A phenylalanine between an arginine and an alanine marks the binding site on the target, a GIY-YIG domain-containing protein from Cyanophyceae. Every structure and binding change described here comes from a computational model, not from measurement.

Target: MSHRGICLQSVPFERFAFRFTPEVVRILIPNDLVGVYLLFDQGEAVYVGRSDNCLRTRLANHPFVGQASYFTYEICHSRLRAFYLEAYWFHRLQEFAPQRLLNSIHPAKPANCSQTCPFCNSKNSKALKVAFSTLGILDKPFNF

Starting minibinder: MRRARFIYEVEENGVTIELFYNEGPFDPSFPSFLIAIRPPPRSRREFLEAIRLLARRNPEVRRDLSRLLRFLERFARR

Computed backbone of the complex, before any changes:
Amino acid sequence: MSHRGICLQSVPFERFAFRFTPEVVRILIPNDLVGVYLLFDQGEAVYVGRSDNCLRTRLANHPFVGQASYFTYEICHSRLRAFYLEAYWFHRLQEFAPQRLLNSIHPAKPANCSQTCPFCNSKNSKALKVAFSTLGILDKPFNF
Amino acid sequence: MRRARFIYEVEENGVTIELFYNEGPFDPSFPSFLIAIRPPPRSRREFLEAIRLLARRNPEVRRDLSRLLRFLERFARR
């Protein structure tokens, strides 16, 4: 499946979560891929993150191994897409269940990136989805 | 507060595969399916076979699991 700009409809992301262990991470995620992940506690998303270099390494060595029970991930073709997805989910989780969100700081933009988070002024989930949909035509992904 | 959990459980050759399914409306903060395999699979092949077994035993989620399988196959090493 190829990416189509900024699309949230990727399998397994949002549909499947897997037991969060380093072994499962290494089985599912190839090396050297950029991507976004969610961590779950008892089926509820409580943490979002990304890796601009190797998603596999980020998850396999994650501080929440042994605490979060499940994870899901999406492989991204660019660091900017990963940043936008991470930021989208950060704001989404902050709106939905701020008391459950384990993230304490806003996602940082990628190195040498002039783009800032487009979601900071969105007040609810509907506005977030509109902002996210609009971005698909305004952005140029990083190339490697 | 919601809480609707439906467990699909399959056992074959000493391997237990659990699929937890949320029966309520999909919440963007919750996945539809949580997958655990006991004992943990030792390889991607074992993982994929577990998912195939779940799909065979659970026709109502077969379409979703087939999509997952195609995704996982795309990133498989040769």

That phenylalanine is the target's Phe16. The binder lays its third strand alongside it, pairing backbones with target Arg15, Ala17 and Arg19, while its helices reach target Phe18, Ile27 and Leu28. Each mutant is compared with the parent sequence, the best design so far. Mutations are always in the binder.

## Threonine at 34

Is Leu34→Thr predicted to be better, worse or a tie? Worse. Leu34, on the pairing strand, rests against target Tyr70. Threonine keeps that contact and adds target Ala17, but the binder shifts and its Ile35 loses a backbone hydrogen bond to target Arg19. A small polar side chain may support this position less well.

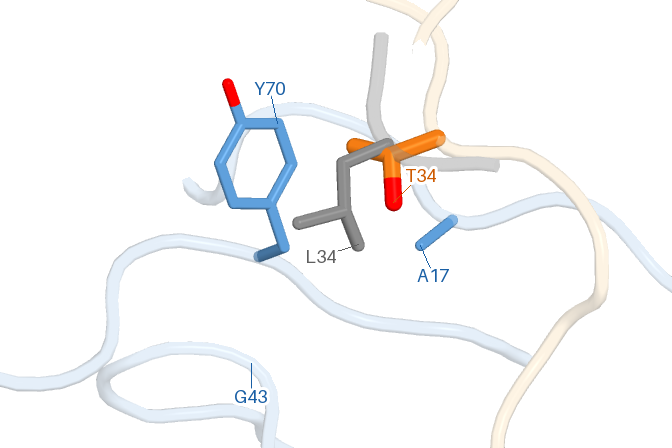
Leu34→Thr beside target Ala17, Gly43 and Tyr70, with the old side chain gray, the new one orange and target residues blue. Each close-up shows one of several predicted models, with close polar atoms joined by dashes; some don't hold up in repeat predictions, and the text doesn't count them.

## Positions 34 and 71

Does Leu34→Ile + Phe71→Val hurt predicted binding? Yes, it does. In the parent sequence, Leu34 meets target Tyr70, and Phe71, in the second helix, meets target Val11, Pro12 and Tyr73. Both replacements branch close to the backbone and may reach less far. The mutant cannot be placed reliably, and neither mutation can be blamed alone.

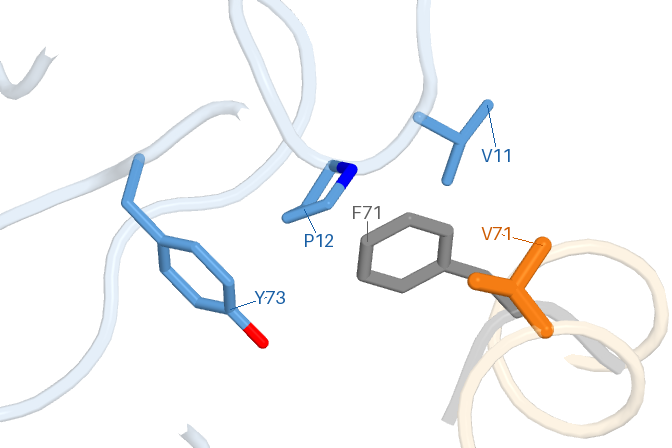
Phe71→Val, overlaid on the parent's pose, near target Val11, Pro12 and Tyr73.

## Leucine at 26

Is modelled binding enhanced by Phe26→Leu? No, it is essentially unaltered. Phe26 sits in a loop without a consistent target contact, and leucine only grazes target Glu44 and Phe96. There seems little to lose at this stage. Phe26 stays.

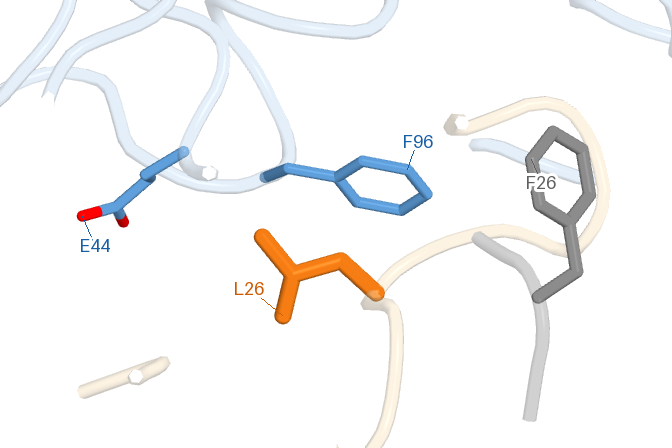
Phe26→Leu near target Glu44 and Phe96, with the old binder overlaid on the new pose.

## Positions 47 and 75

Where does Phe47→His + Phe75→Ala rank in the predictions? Below the parent sequence. Phe47, in the first helix, covers target Phe18, Ile27 and Leu28, while Phe75, in the second, meets target Pro30 and Ile75. The mutant has no dependable pose. Histidine adds polarity and alanine removes a ring, so either could weaken the nonpolar packing.

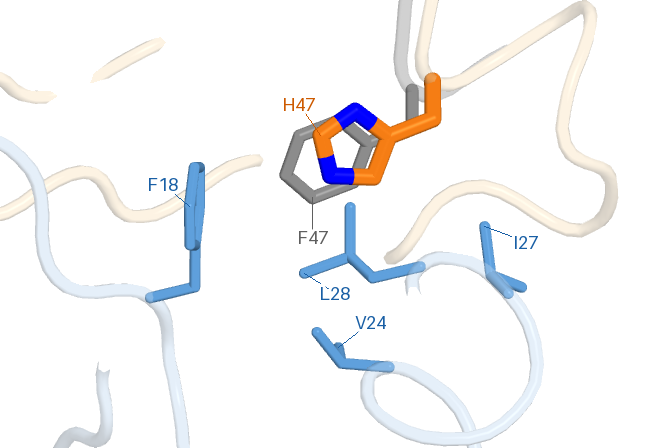
Phe47→His among target Phe18, Val24, Ile27 and Leu28.

## Aspartate at 47

Does Phe47→Asp harm the computed binding? Yes, severely. The model no longer settles on a pose, and this time the effect belongs to position 47 alone. Target Phe18, Ile27 and Leu28 offer nothing to compensate a buried charge, so aspartate probably pays for shedding water while also giving up the ring's packing.

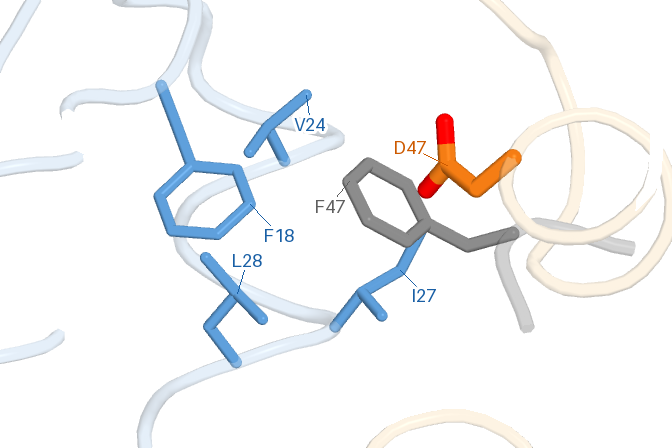
Phe47→Asp facing target Phe18, Val24, Ile27 and Leu28.

## Positions 35 and 44

Is binding expected to improve with Ile35→Ser + Arg44→Leu? No, it falls sharply. Ile35 lies against target Phe16 and Phe18, and its backbone bonds to target Ala17 and Arg19. Arg44, in the first helix, only brushes target Ile27. The mutant's placement is uncertain. Losing isoleucine's nonpolar bulk is the likelier cause, but the pair does not establish that.

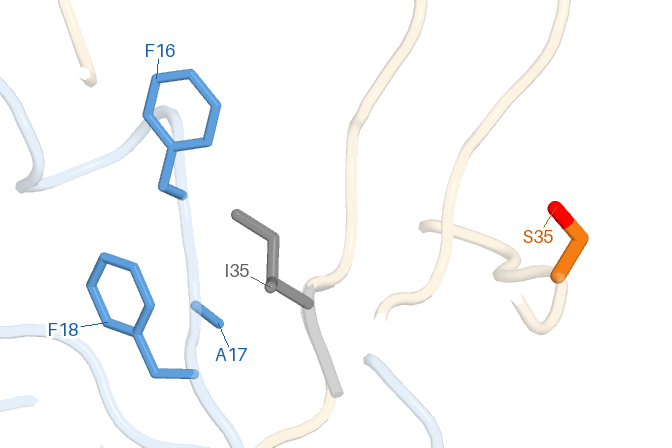
Ile35→Ser, overlaid on the parent's pose, beside target Phe16, Ala17 and Phe18.

## Positions 42 and 47

How does the model rate Arg42→Glu + Phe47→Lys? Far worse. Loop residue Arg42 has only a glancing contact with target Ile27, whereas Phe47 covers the nonpolar patch. No reliable pose emerges. Lysine plausibly suits that patch as poorly as aspartate does, although the charge reversal at 42 may contribute.

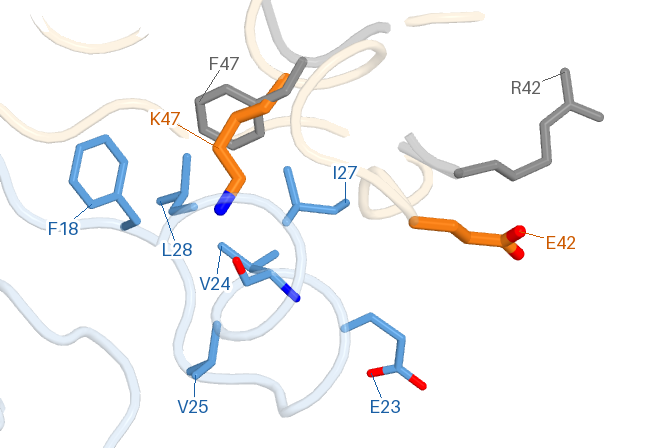
Phe47→Lys + Arg42→Glu, overlaid on the parent's pose, near target Phe18, Glu23, Ile27 and Leu28.

## Tyrosine at 71

Does Phe71→Tyr hurt binding in the model? No, it is essentially unchanged. Tyrosine keeps the contact with target Tyr73 but lets go of target Val11 and Pro12, suggesting that those contacts contribute little. The mutation is not kept.

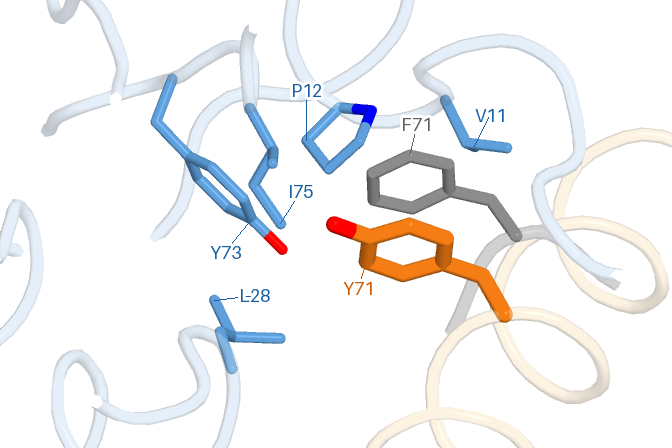
Phe71→Tyr near target Val11, Pro12 and Tyr73.

## Phenylalanine at 34

Is predicted binding enhanced by Leu34→Phe? Yes, enhanced. Where leucine meets only target Tyr70, the ring also reaches target Ala17, Phe40 and Gly43. The binder shifts, bringing its Pro31 against target Arg15 and Thr72 and taking its Phe71 off target Val11. Given the threonine result, this surface seems to reward a broad nonpolar side chain. This mutant becomes the parent sequence.

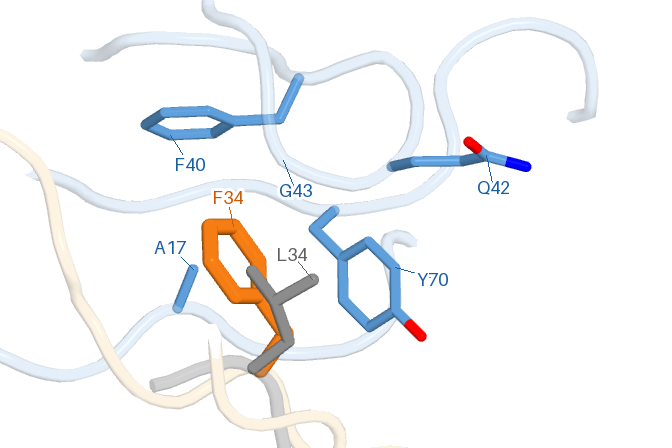
Leu34→Phe among target Ala17, Phe40, Gly43 and Tyr70.

## Alanine at 65

Is Leu65→Ala computed to be better, worse or a tie? A tie. Leu65, in the second helix, leans on target Phe16, which alanine scarcely reaches. Contacts gained elsewhere, including binder Asp64 against target Arg15, may offset the loss, or the leucine may simply matter little. Leu65 stays.

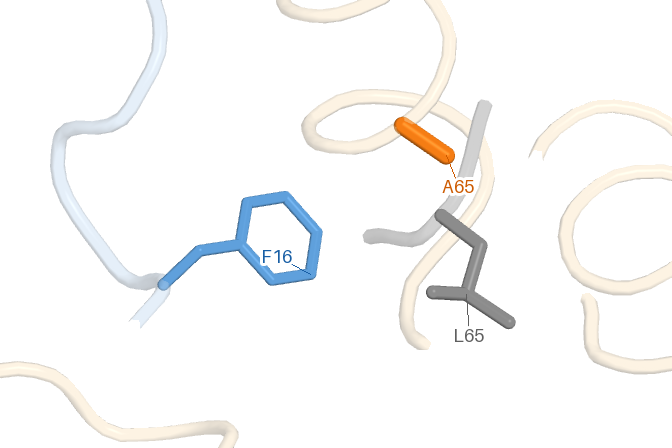
Leu65→Ala beside target Phe16.

## Methionine at 75

Does Phe75→Met weaken predicted binding? No, it stays about level. In the current parent sequence, Phe75 has no persistent target contact. Flexible methionine finds Phe144, the target's last residue, but touching a possibly mobile chain end seems to add little. Phe75 is retained.

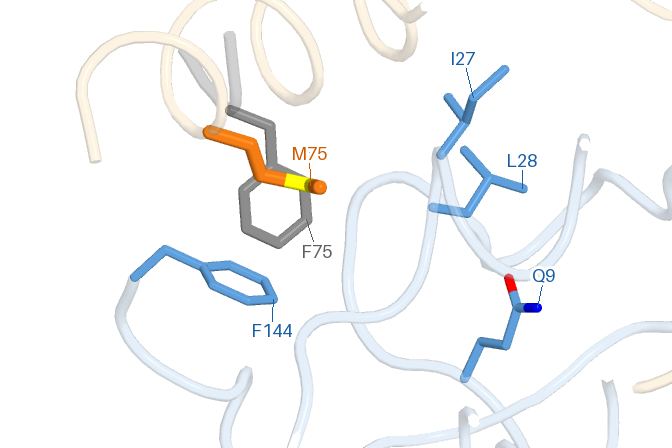
Phe75→Met near target Gln9, Ile27, Leu28 and Phe144.

## Tyrosine at 29

Does Ser29→Tyr enhance modelled binding? No, it makes little difference. Loop residue Ser29 touches target Trp89, and tyrosine keeps that contact while extending to target Leu138. The ring is accommodated without evident benefit, so serine stays.

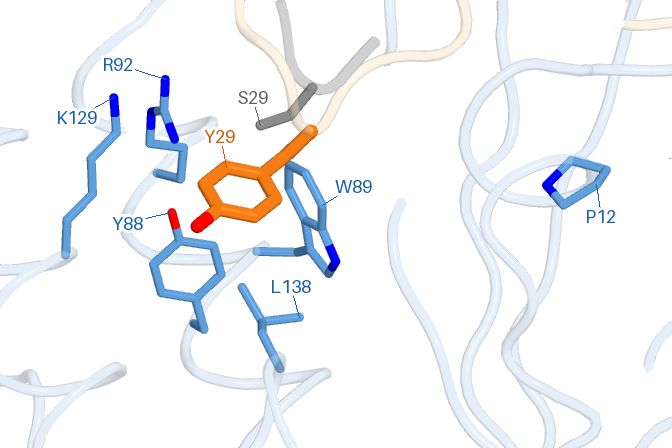
Ser29→Tyr near target Pro12, Trp89, Arg92 and Leu138.

## Asparagine at 71

Better, worse or a tie: what is predicted for Phe71→Asn? Better. Phe71 now rests on target Phe144, whereas asparagine makes no lasting target contact. Elsewhere, binder Asp27 comes against target Arg92. The local contacts do not explain the gain, though a polar residue may suit a partly exposed position. Asn71 joins Phe34 in the parent sequence.

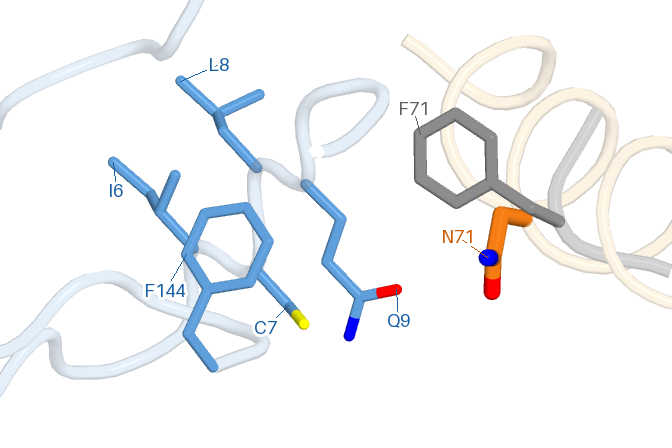
Phe71→Asn near target Leu8, Gln9 and Phe144.

## Leucine at 47

Is Phe47→Leu expected to hurt binding? No, it is about the same. Leucine covers target Phe18, Ile27 and Leu28 just as the ring does, and binder Ile51 now meets target Phe18 too. Set beside the histidine, aspartate and lysine mutants, this suggests that the patch needs nonpolar bulk, aromatic or not. Phe47 stays.

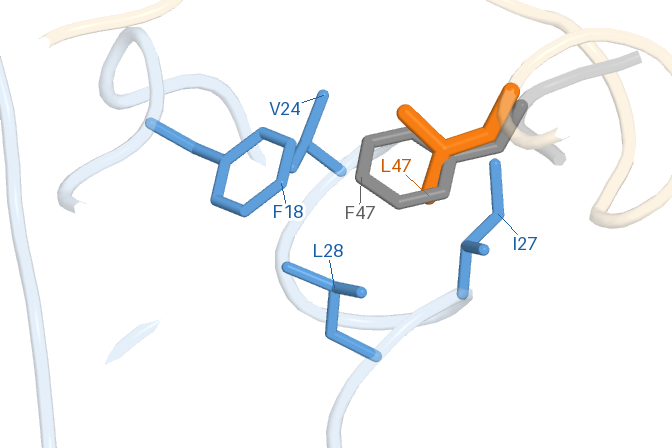
Phe47→Leu among target Phe18, Val24, Ile27 and Leu28.

## Positions 33 and 71

Is computed binding strengthened by Phe33→Tyr + Asn71→Arg? Yes, it is. On the pairing strand, Tyr33 keeps phenylalanine's packing against target Arg15 and Phe16 and its backbone bond to Ala17, but loses the one to Arg15. Arg71, longer than asparagine and positively charged, forms a salt bridge with target Glu14.

The binder's loop also adjusts: Ser29 meets target Pro12 and bonds backbone to backbone with target Phe13, while binder Leu68 comes off target Phe16. The salt bridge is an appealing explanation, but neither mutation is tested alone. Both are carried forward.

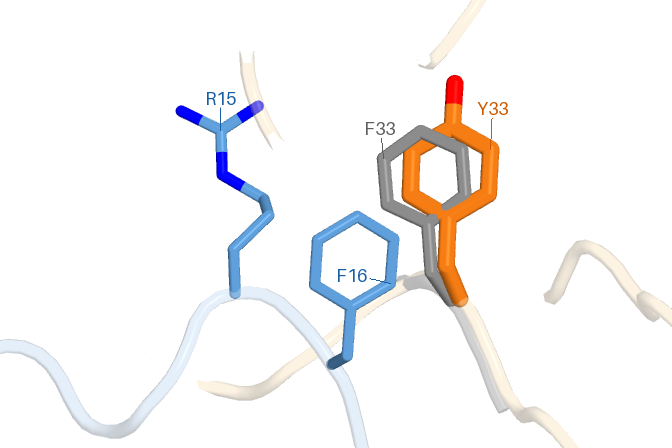
Phe33→Tyr beside target Arg15 and Phe16.

## Position 29 with Tyr33 and Arg71

How does Ser29→Tyr fare in the model on this parent sequence? Worse. Tyrosine gives up serine's contacts with target Pro12 and Phe13 for target Leu85, Trp89 and Phe132. The binder shifts, and its Phe26 leaves target Trp89 and Arg92. The same mutation ties earlier, so the cost probably comes from disturbing the loop's new arrangement.

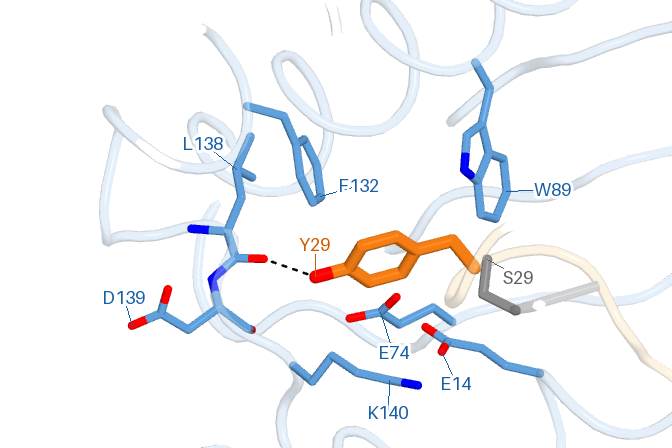
Ser29→Tyr near target Glu14, Trp89, Phe132 and Leu138.

## Positions 32 and 75

Does Ser32→Ile + Phe75→Tyr hurt predicted binding? Yes, it hurts. Ser32, just before the pairing strand, skims target Arg15, while isoleucine presses against target Arg15, Ala17 and Phe40. Phe75 now touches target Pro30 and Phe144, and tyrosine trades the latter for target Ile75. The pose moves, and binder Ser29 again loses target Pro12 and Phe13. Added bulk may displace the loop, but the two effects cannot be separated.

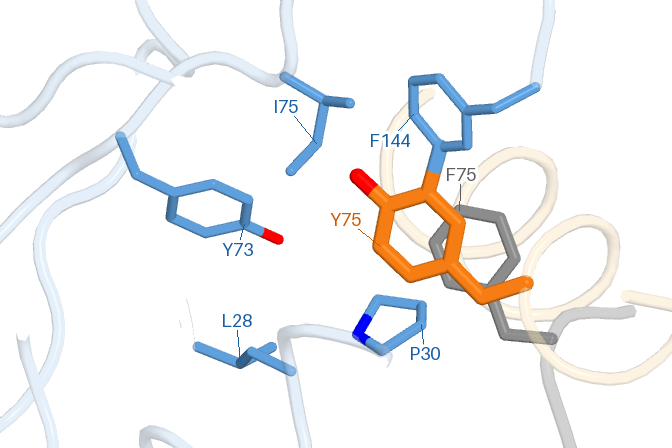
Phe75→Tyr near target Pro30, Ile75 and Phe144.

## What the target asks of a binder

The best design carries Phe33→Tyr + Leu34→Phe + Phe71→Arg. It is predicted to bind far better than the start, with a confidently modelled interface.

Final minibinder: MRRARFIYEVEENGVTIELFYNEGPFDPSFPSYFIAIRPPPRSRREFLEAIRLLARRNPEVRRDLSRLLRRLERFARR

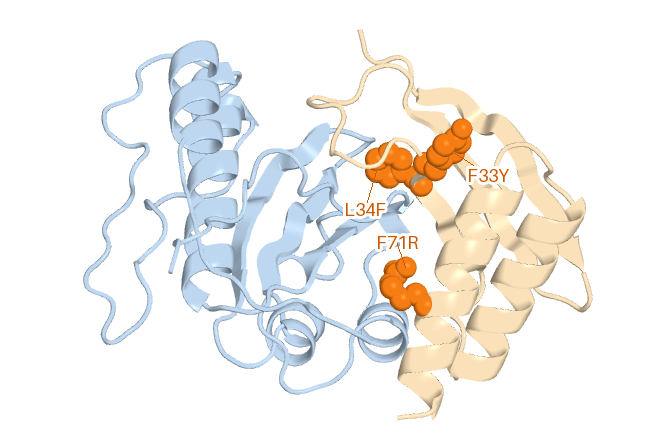
The final complex, with the target pale blue, the binder pale orange and side chains that differ from the start shown as orange spheres.

The predictions favor a binder strand paired with target Ala17 and Arg19 and lined with bulky side chains: an aromatic at 33 against target Phe16, phenylalanine at 34 across target Phe40 and Tyr70, and isoleucine at 35 against target Phe16 and Phe18. Position 47 needs a nonpolar side chain, phenylalanine or leucine, over target Phe18, Ile27 and Leu28.

Around this core, the predictions favor a polar residue at 71, where arginine can reach target Glu14, and a small serine at 29 once the loop lies against target Phe13. Alanine at 65 and methionine at 75 are tolerated. The predictions argue against charge at 47, a small polar residue at 34 and probably at 35, and extra loop bulk that gains local contacts while displacing its neighbors.